# Antibody substitutions against a cellobiose-specific PTS IIA component

The target is the cellobiose-specific IIA component of the PTS system from Lactobacillaceae.

Target sequence: MDEKQLQKAMNLIAYAGNSRSQSVIAMNLAEEGEIEKARQQLEAAKKELHQAHNIQTAWMSAEMNGENVEKSLLLIHSQDHFMAADIMLTVAEKYINLNQQLKKLEEHD

Starting antibody Fv, with heavy chain (HC) and light chain (LC) each numbered sequentially: VH: EVQLVQSGAEVKKPGSSVKVSCKASGYTFSIYLISWVRQAPGQGLEWMGVILPIVDTTNYAQKFQGRVTITADESTSTAYMELSSLRSEDTAVYYCARLDQESGTFLAYWGQGTLVTVSS VL: NFMLTQPHSVSESPGKTVTISCTRSSGDGGFIFLQWYQQRPGSAPTTVIYSVMKRPSGVPDRFSGSIDSSSNSASLTISGLKTEDEADYYCQSYEPGIGGMVFGGGTKLTVL

Computed backbone of the complex, before any changes:
């Protein structure tokens, strides 16, 4: 693993972790009734996850072309961060939808 | 139990080099990132660089590029930071710290620090 | 790259609540996720908040983190202040362009 590969692995973890945090913040905003702000925050989470995905795709392409991609536990662990962020994004979207419906019910009382 | 034990305080002359050790225990040394962070007296924390021991790959902060060398010895579970061409501004406490496995982005475990004093 | 700005000092009485801010000076794509470290005099830093709002095991729940994406800022909130909370507090973020960490300047918390 050279310096550029180490940097990409660290960047993947950072982008994925940031996306996951933004999804949690979106859910917190939805709980507070700030539905539009929650959806804006979720869009930011999607953008961050896309950055992490681009790094992952570049590694898969290099491996499929027979390039020597050094596999390490850091690289494997970065995939876990990506998966956690991807799942959290889906959960956050559904959570926002649920809180929007709860807000509608409160308004009819 | 994760522990990072650093070498003792050092006094150095300007223009010399210092090499601080950080002996790790309680975990699989080779597979975790170790960062080096320094703190000048009365000042804030400053990131110097990081190493992944299993592949001996480093990334240095631009400020220290060309003067810092971070290495790891897997056989002794020890990381090293060497800073060359020392100046009085390099007087600081130097910390090694291991990244948290779960998040991978924060410094969960810190060494006790090593005071390096640069004086003529 | 960017800078993280913190107030130099904050003070508050025991039992009260204090908030320490961390503001990103510049950058695109919103706020980079954030950690908070506590440092007592003569000691190494310890983590009190990671990933904006998560607490490591053993950190009391009176420590909480939040982010305000509209103002490019994050906050550490400490409720029920104790004299043992008197310390320096640092925020830290990650900069992908350099593949490295950025620390805030630090905030001295005094409990009076």
């Amino acid at each position: 693993m050279d310096e550029k590969q180490l940097q990409k692995a660290m960047n993947l973890i950072a982008y994925a972790g940031n996306s996951r945090s933004q999804s949690v913040i979106a859910m917190n905003l939805a709980e507070e009734g700030e539905i539009e702000k929650a959806r804006q925050q979720l869009e930011a989470a999607k953008k961050e996850l896309h950055q992490a995905h681009n790094i992952q795709t570049a590694w898969m392409s290099a491996e499929m072309n027979g390039e020597n991609v050094e596999k390490s536990l850091l690289l494997i662990h970065s995939q876990d961060h990506f998966m956690a962020a991807d799942i959290m994004l889906t959960v956050a979207e559904k959570y926002i939808n649920l809180n929007q419906q709860l807000k509608k019910l409160e308004e009819h009382d | 139990e994760v522990q990072l034990v650093q070498s003792g305080a050092e006094v150095k002359k300007p223009g010399s080099s210092v090499k601080v050790s950080c002996k790790a225990s309680g975990y699989t040394f080779s597979i975790y990132l170790i960062s080096w962070v320094r703190q000048a007296p009365g000042q804030g924390l400053e990131w110097m660089g990081v190493i992944l021991p299993i592949v001996d790959t480093t990334n240095y902060a631009q400020k220290f590029q060309g003067r810092v060398t971070i290495t790891a010895d897997e056989s002794t579970s020890t990381a090293y930071m060497e800073l060359s061409s020392l100046r009085s501004e390099d007087t600081a406490v130097y910390y090694c710290a291991r990244l948290d496995q779960e998040s991978g982005t924060f410094l969960a475990y810190w060494g006790q620090g090593t005071l390096v004093t640069v004086s003529s | 790259n960017f800078m993280l700005t913190q107030p130099h000092s904050v003070s508050e009485s025991p039992g009260k609540t204090v908030t320490i801010s961390c503001t990103r000076s510049s950058g695109d794509g919103g706020f980079i996720f954030l950690q908070w470290y506590q440092q007592r005099p003569g000691s190494a830093p310890t983590t009190v908040i990671y990933s904006v709002m998560k607490r490591p095991s053993g950190v009391p729940d009176r420590f909480s983190g939040s982010i305000d994406s509209s103002s490019n800022s994050a906050s550490l909130t400490i409720s029920g202040l104790k004299t043992e909370d008197e310390a320096d507090y640092y925020c830290q973020s990650y900069e992908p362009g350099i593949g490295g960490m950025v620390f805030g300047g630090g905030t001295k918390l005094t409990v009076l």

All structures and binding outcomes here are computational predictions, and none comes from an assay.

## The light-chain loops and CDR-H3

Should the LC Gly97His variant be considered a downgrade from the starting design? No, it is a predicted upgrade. This CDR-L3 position hydrogen-bonds to target Gln7 through its backbone both before and after the substitution. The new contacts appear elsewhere: LC Ile32 meets target Tyr15, HC Gln101 meets target Leu74, and HC Glu102 rests against target His77.

Histidine allows fewer backbone shapes than glycine, so it may steady the loop and help the whole antibody settle. This variant becomes the template, the best design so far, on which the next trial builds.

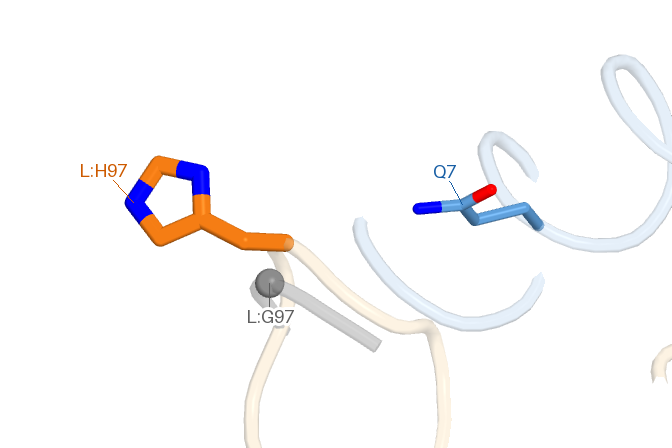
LC Gly97His beside target Gln7, with the old residue in gray, the new side chain in orange and target residues in blue. Only one of the repeated predictions is pictured each time, with dashes for its possible hydrogen bonds; only those that persist from model to model count as bonds in the text.

Is it true that LC Val52Tyr changes the template's binding very little? No, predicted binding improves. The valine in CDR-L2 lies against target Ile25, whereas the tyrosine reaches target Asn18 with a hydrogen bond. LC Phe33 also gains contact with that asparagine, and HC Phe106 with target Ala14.

Tyrosine offers a broad ring with a polar tip, which plausibly suits a helix face that mixes greasy and polar residues. The substitution joins the template.

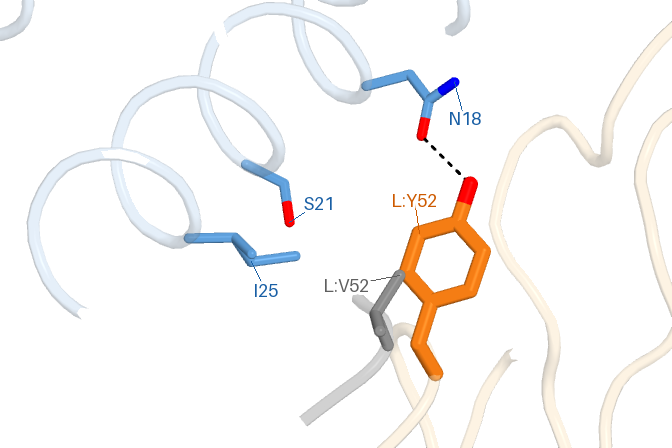
LC Val52Tyr with target Asn18, Ser21 and Ile25.

Relative to the template, is the HC Gln101Leu variant a tighter or a looser binder? Looser, by prediction. This CDR-H3 position trades a backbone hydrogen bond to target His81 for hydrophobic contact with target Met10 and Ile13. Next door, the backbone of HC Glu102 picks up a bond to target His77.

However, HC Val50 loses target Met10 and HC Phe106 loses target Ile13. The leucine may simply displace neighbors from surface they already cover. The template keeps its glutamine.

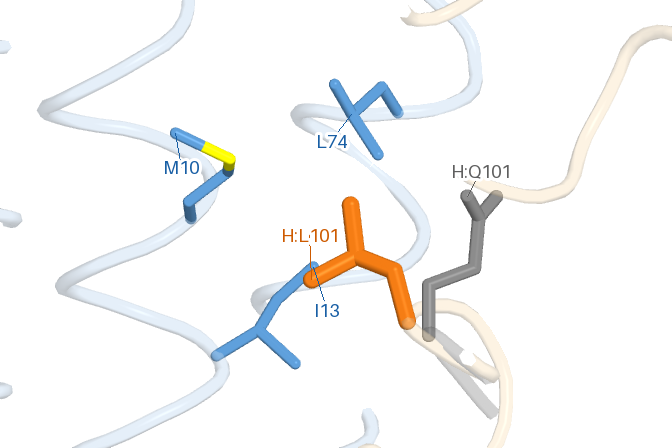
HC Gln101Leu with target Met10, Ile13 and Leu74.

## Along the target's N-terminal stretch

Is HC Val55Tyr + LC Phe33Leu an improvement over the template? Yes, it is computed to bind better. In CDR-H2, the valine touches only target Met1. The tyrosine keeps that contact, adds target Ser72 and hydrogen-bonds to the backbone of target Leu73.

In CDR-L1, the leucine covers target Gly17 and Asn18 as the phenylalanine does, exchanges Ser21 for Ala14, and bonds to Asn18 through its own backbone. Farther off, LC Met53 gains contact with target Val24. Longer reach in one loop and a snugger fit in the other could each help, but this trial cannot divide the credit. Both substitutions are carried forward.

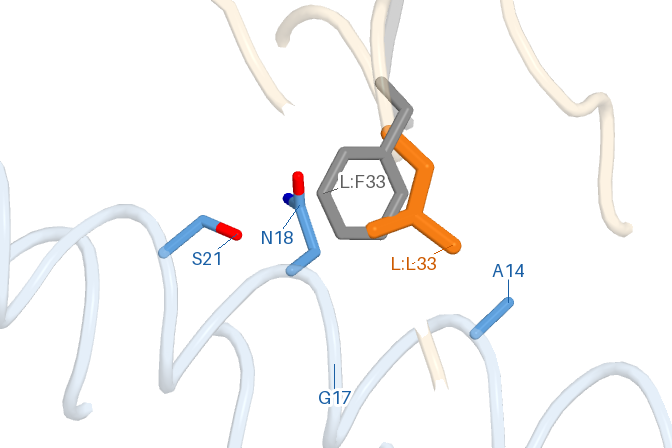
LC Phe33Leu with target Ala14, Gly17, Asn18 and Ser21.

Is binding preserved, improved or reduced following LC Tyr94Leu? It is predicted to be sharply reduced. The CDR-L3 tyrosine lies across target Met10, Asn11 and Ala14 and hydrogen-bonds to Asn11. With leucine, the antibody cannot be placed reliably on the target, so there are no new contacts to read.

Leucine is shorter and has no hydroxyl, and it probably cannot replace this combination of packing and polar bonding. The tyrosine stays.

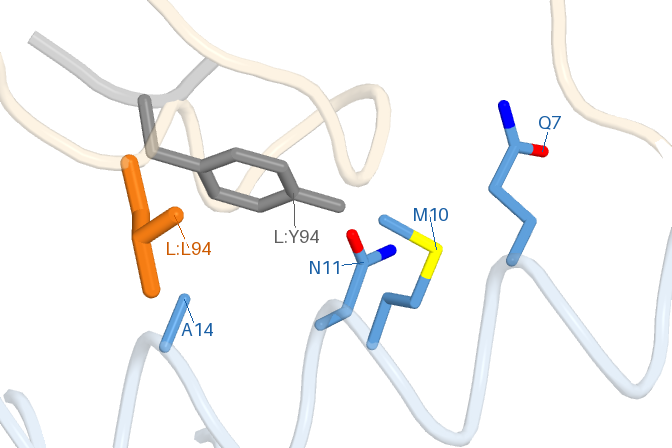
LC Tyr94Leu with target Gln7, Met10, Asn11 and Ala14.

Does the LC Gly99Asp variant show enhanced affinity over the template? No, its predicted affinity is greatly diminished. The glycine only grazes target Gln7, Met10 and Asn11, and the aspartate variant yields no trustworthy complex.

There may be no room for a charged side chain here, or CDR-L3 may need a bend that glycine adopts easily. Either way, light contact does not mean a position is free to change. The template is unchanged.

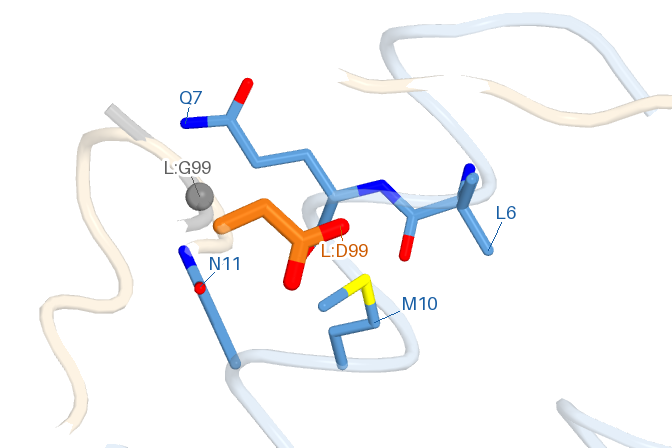
LC Gly99Asp, overlaid on the template's pose, with target Leu6, Gln7, Met10 and Asn11.

Does HC Thr58Gln count as a downgrade from the template? No, the prediction is essentially a lateral move. Threonine and glutamine both sit at the fringe of target Glu3 and Leu6. Exchanging one neutral polar side chain for another at this edge of CDR-H2 seems to add and cost little, and the threonine remains.

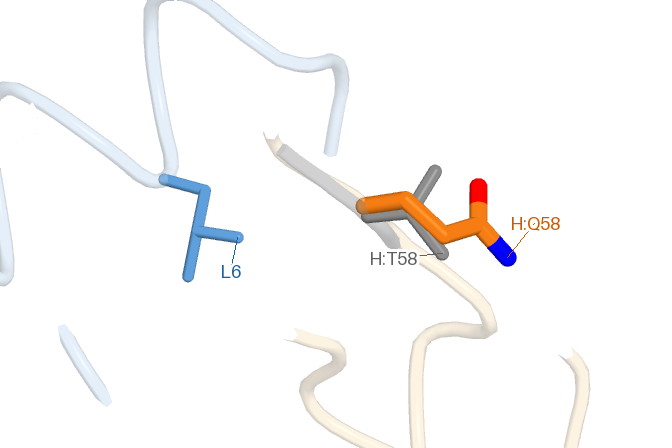
HC Thr58Gln near target Leu6.

## Around target Ile13, Asn18 and Leu74

Is it true that HC Gln101Ile + LC Leu33Ser makes little difference to binding? No, modelled binding deteriorates badly. The isoleucine keeps the glutamine's contact with target Ile13 and its backbone bond to target His81, and adds contact with target His77. The serine keeps the backbone bond to target Asn18 but gives up the leucine's packing on Ala14, Gly17 and Asn18.

Elsewhere, HC Val50 leaves target Met10, and hydrogen bonds from HC Glu102 to target His77 and from HC Ser103 to target Arg20 disappear. The small, polar serine is the likelier culprit, though this pair alone cannot show it. Neither substitution is kept.

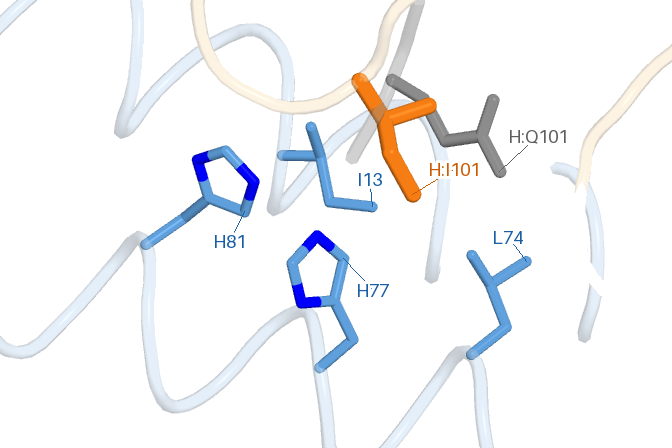
HC Gln101Ile with target Ile13, Leu74, His77 and His81.

Does HC Leu52Asn + LC Ser51Ala bind more tightly or more loosely than the template? Far more loosely, according to the prediction. HC Leu52 nestles against target Leu6 and Leu74, while LC Ser51 just brushes target Ser21. No dependable binding pose emerges for the variant.

A polar amide is probably a poor partner for two leucines, but the alanine could also contribute. The pair is dropped.

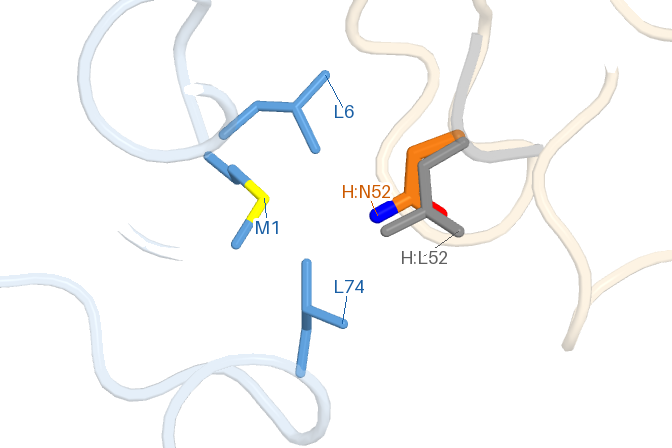
HC Leu52Asn, overlaid on the template's pose, with target Met1, Leu6 and Leu74.

Is LC Phe31Glu an improvement on the template? No, it is a large step backward in predicted binding. The phenylalanine's backbone hydrogen-bonds to target Asn18, whereas the glutamate hardly reaches that residue. HC Glu102 loses its hydrogen bonds to target His77, HC Val50 loses target Met10, and LC Lys54 ends up near the likewise positive target Arg20.

Such scattered changes suggest that the antibody shifts as a whole. The ring may help shape CDR-L1, although the contacts do not show how. The template retains it.

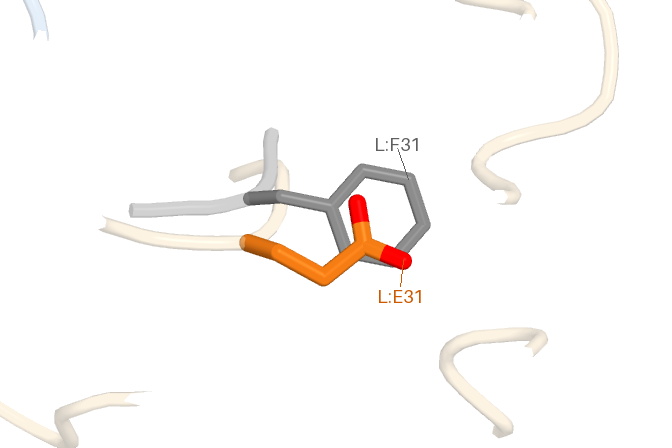
LC Phe31Glu, with no target residue near enough to be drawn.

## The heavy-chain loops and CDR-L1

Does HC Tyr55Trp preserve, improve or reduce binding? It is expected to reduce it. Tryptophan rests on target Met1 and Ser72 just as tyrosine does, but the hydrogen bond to the backbone of target Leu73 is gone. The tyrosine's hydroxyl therefore seems more useful here than a bigger ring, and the tyrosine stays in the template.

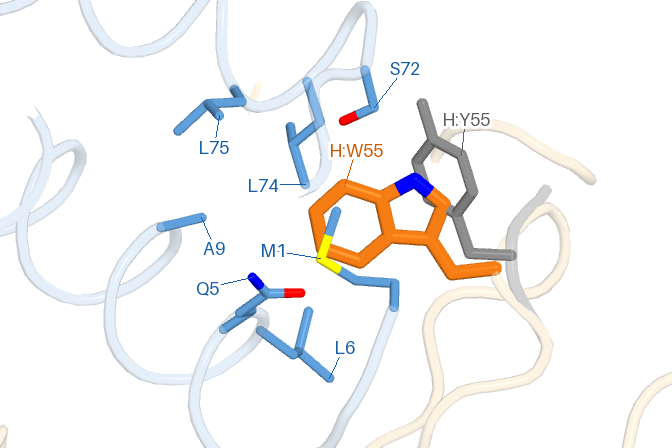
HC Tyr55Trp among target residues including Met1, Leu6, Ser72 and Leu74.

Does HC Phe106Trp + LC Phe31Thr enhance affinity over the template? No, computed affinity is diminished. HC Phe106 covers target Met10, Ile13 and Ala14, while the tryptophan finds no lasting contact. The threonine preserves the backbone bond to target Asn18.

HC Tyr55 gains contact with target Glu70, but HC Val50 leaves target Met10, HC Glu102 loses part of its hold on target His77, and LC Lys54 again nears target Arg20. Tryptophan may be too bulky for this patch, and losing the CDR-L1 ring may matter too. Neither substitution goes forward.

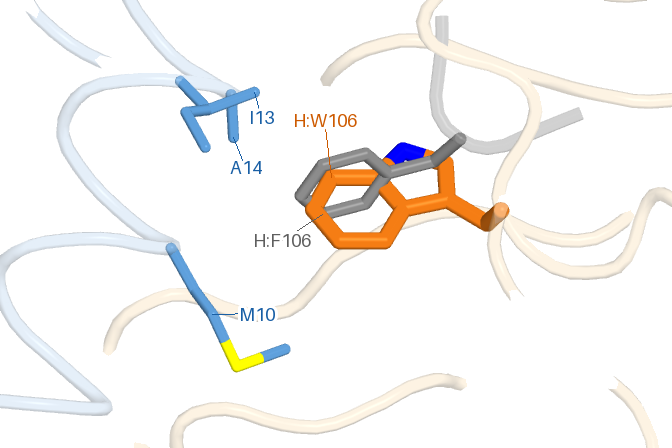
HC Phe106Trp with target Met10, Ile13 and Ala14.

Should HC Gly104Leu + LC Phe31Leu be considered a downgrade? Yes, a severe one is predicted. In the template, HC Gly104 skims target Ile13, Gly17, Arg20 and His81, and the backbone of LC Phe31 bonds to target Asn18. The variant's placement is too uncertain to assign contacts.

A leucine could crowd the spot where CDR-H3 passes close to the target's helices. Yet every variant lacking LC Phe31 fares worse, so the blame cannot be settled. The template stands.

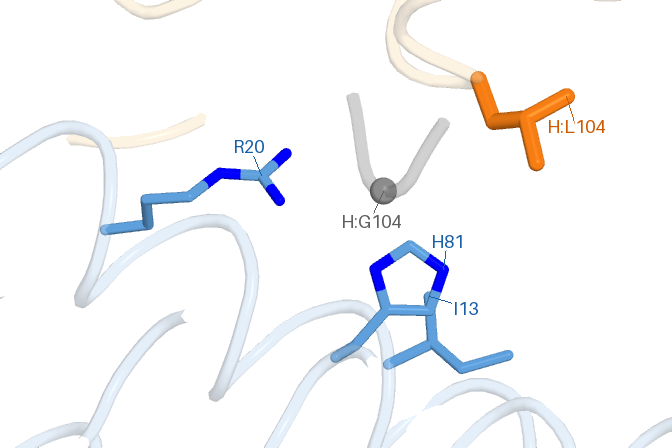
HC Gly104Leu, overlaid on the template's pose, with target Ile13, Arg20 and His81.

Is it true that HC Gln101Ile alone changes binding very little? Yes, predicted binding is about the same. The isoleucine keeps contact with target Ile13, adds target Met10 and gives up the backbone bond to target His81, while HC Phe106 loses target Ile13.

Unlike leucine at this position, isoleucine leaves HC Val50 on target Met10, which may be why it is tolerated. The result also points to LC Leu33Ser, alone or in combination, as the source of the earlier pair's large loss. With nothing gained, the glutamine stays.

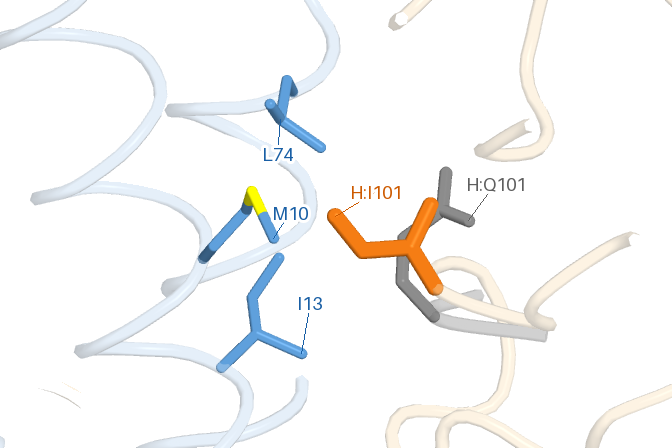
HC Gln101Ile with target Met10, Ile13 and Leu74.

## The interface as a whole

The best design in the series carries LC Gly97His + LC Val52Tyr + HC Val55Tyr + LC Phe33Leu. It is predicted to bind far better than the start, and its interface is modelled with confidence.

Its sequence: VH: EVQLVQSGAEVKKPGSSVKVSCKASGYTFSIYLISWVRQAPGQGLEWMGVILPIYDTTNYAQKFQGRVTITADESTSTAYMELSSLRSEDTAVYYCARLDQESGTFLAYWGQGTLVTVSS VL: NFMLTQPHSVSESPGKTVTISCTRSSGDGGFILLQWYQQRPGSAPTTVIYSYMKRPSGVPDRFSGSIDSSSNSASLTISGLKTEDEADYYCQSYEPHIGGMVFGGGTKLTVL

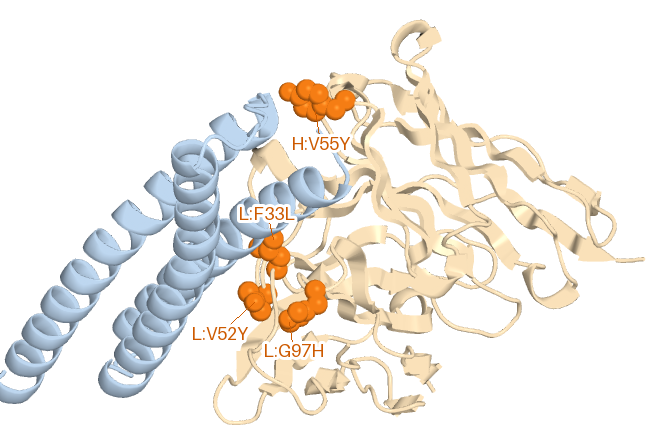
The whole final complex, with the target in pale blue, the antibody in pale orange and side chains that differ from the start as orange spheres.

The predictions favor well-fitted hydrophobic side chains along the target's helices: HC Leu52 on target Leu6 and Leu74, HC Val50 on target Met10, HC Phe106 on target Met10, Ile13 and Ala14, and LC Leu33 over target Ala14 and Gly17. Support for these comes mainly from contacts and paired substitutions.

They favor tyrosine where packing and a hydrogen bond are both available, with LC Tyr94 bonding to target Asn11, LC Tyr52 to target Asn18, and HC Tyr55 to the backbone of target Leu73. They also prefer LC His97 and LC Phe31, even though both bond to the target through their backbones.

There is some latitude for glutamine at HC 58 and for isoleucine, though not leucine, at HC 101. The predictions argue against polar replacements for the packing leucines, tryptophan at HC 55 and possibly HC 106, negative charge at LC 31 or LC 99, and, less certainly, added bulk at HC Gly104.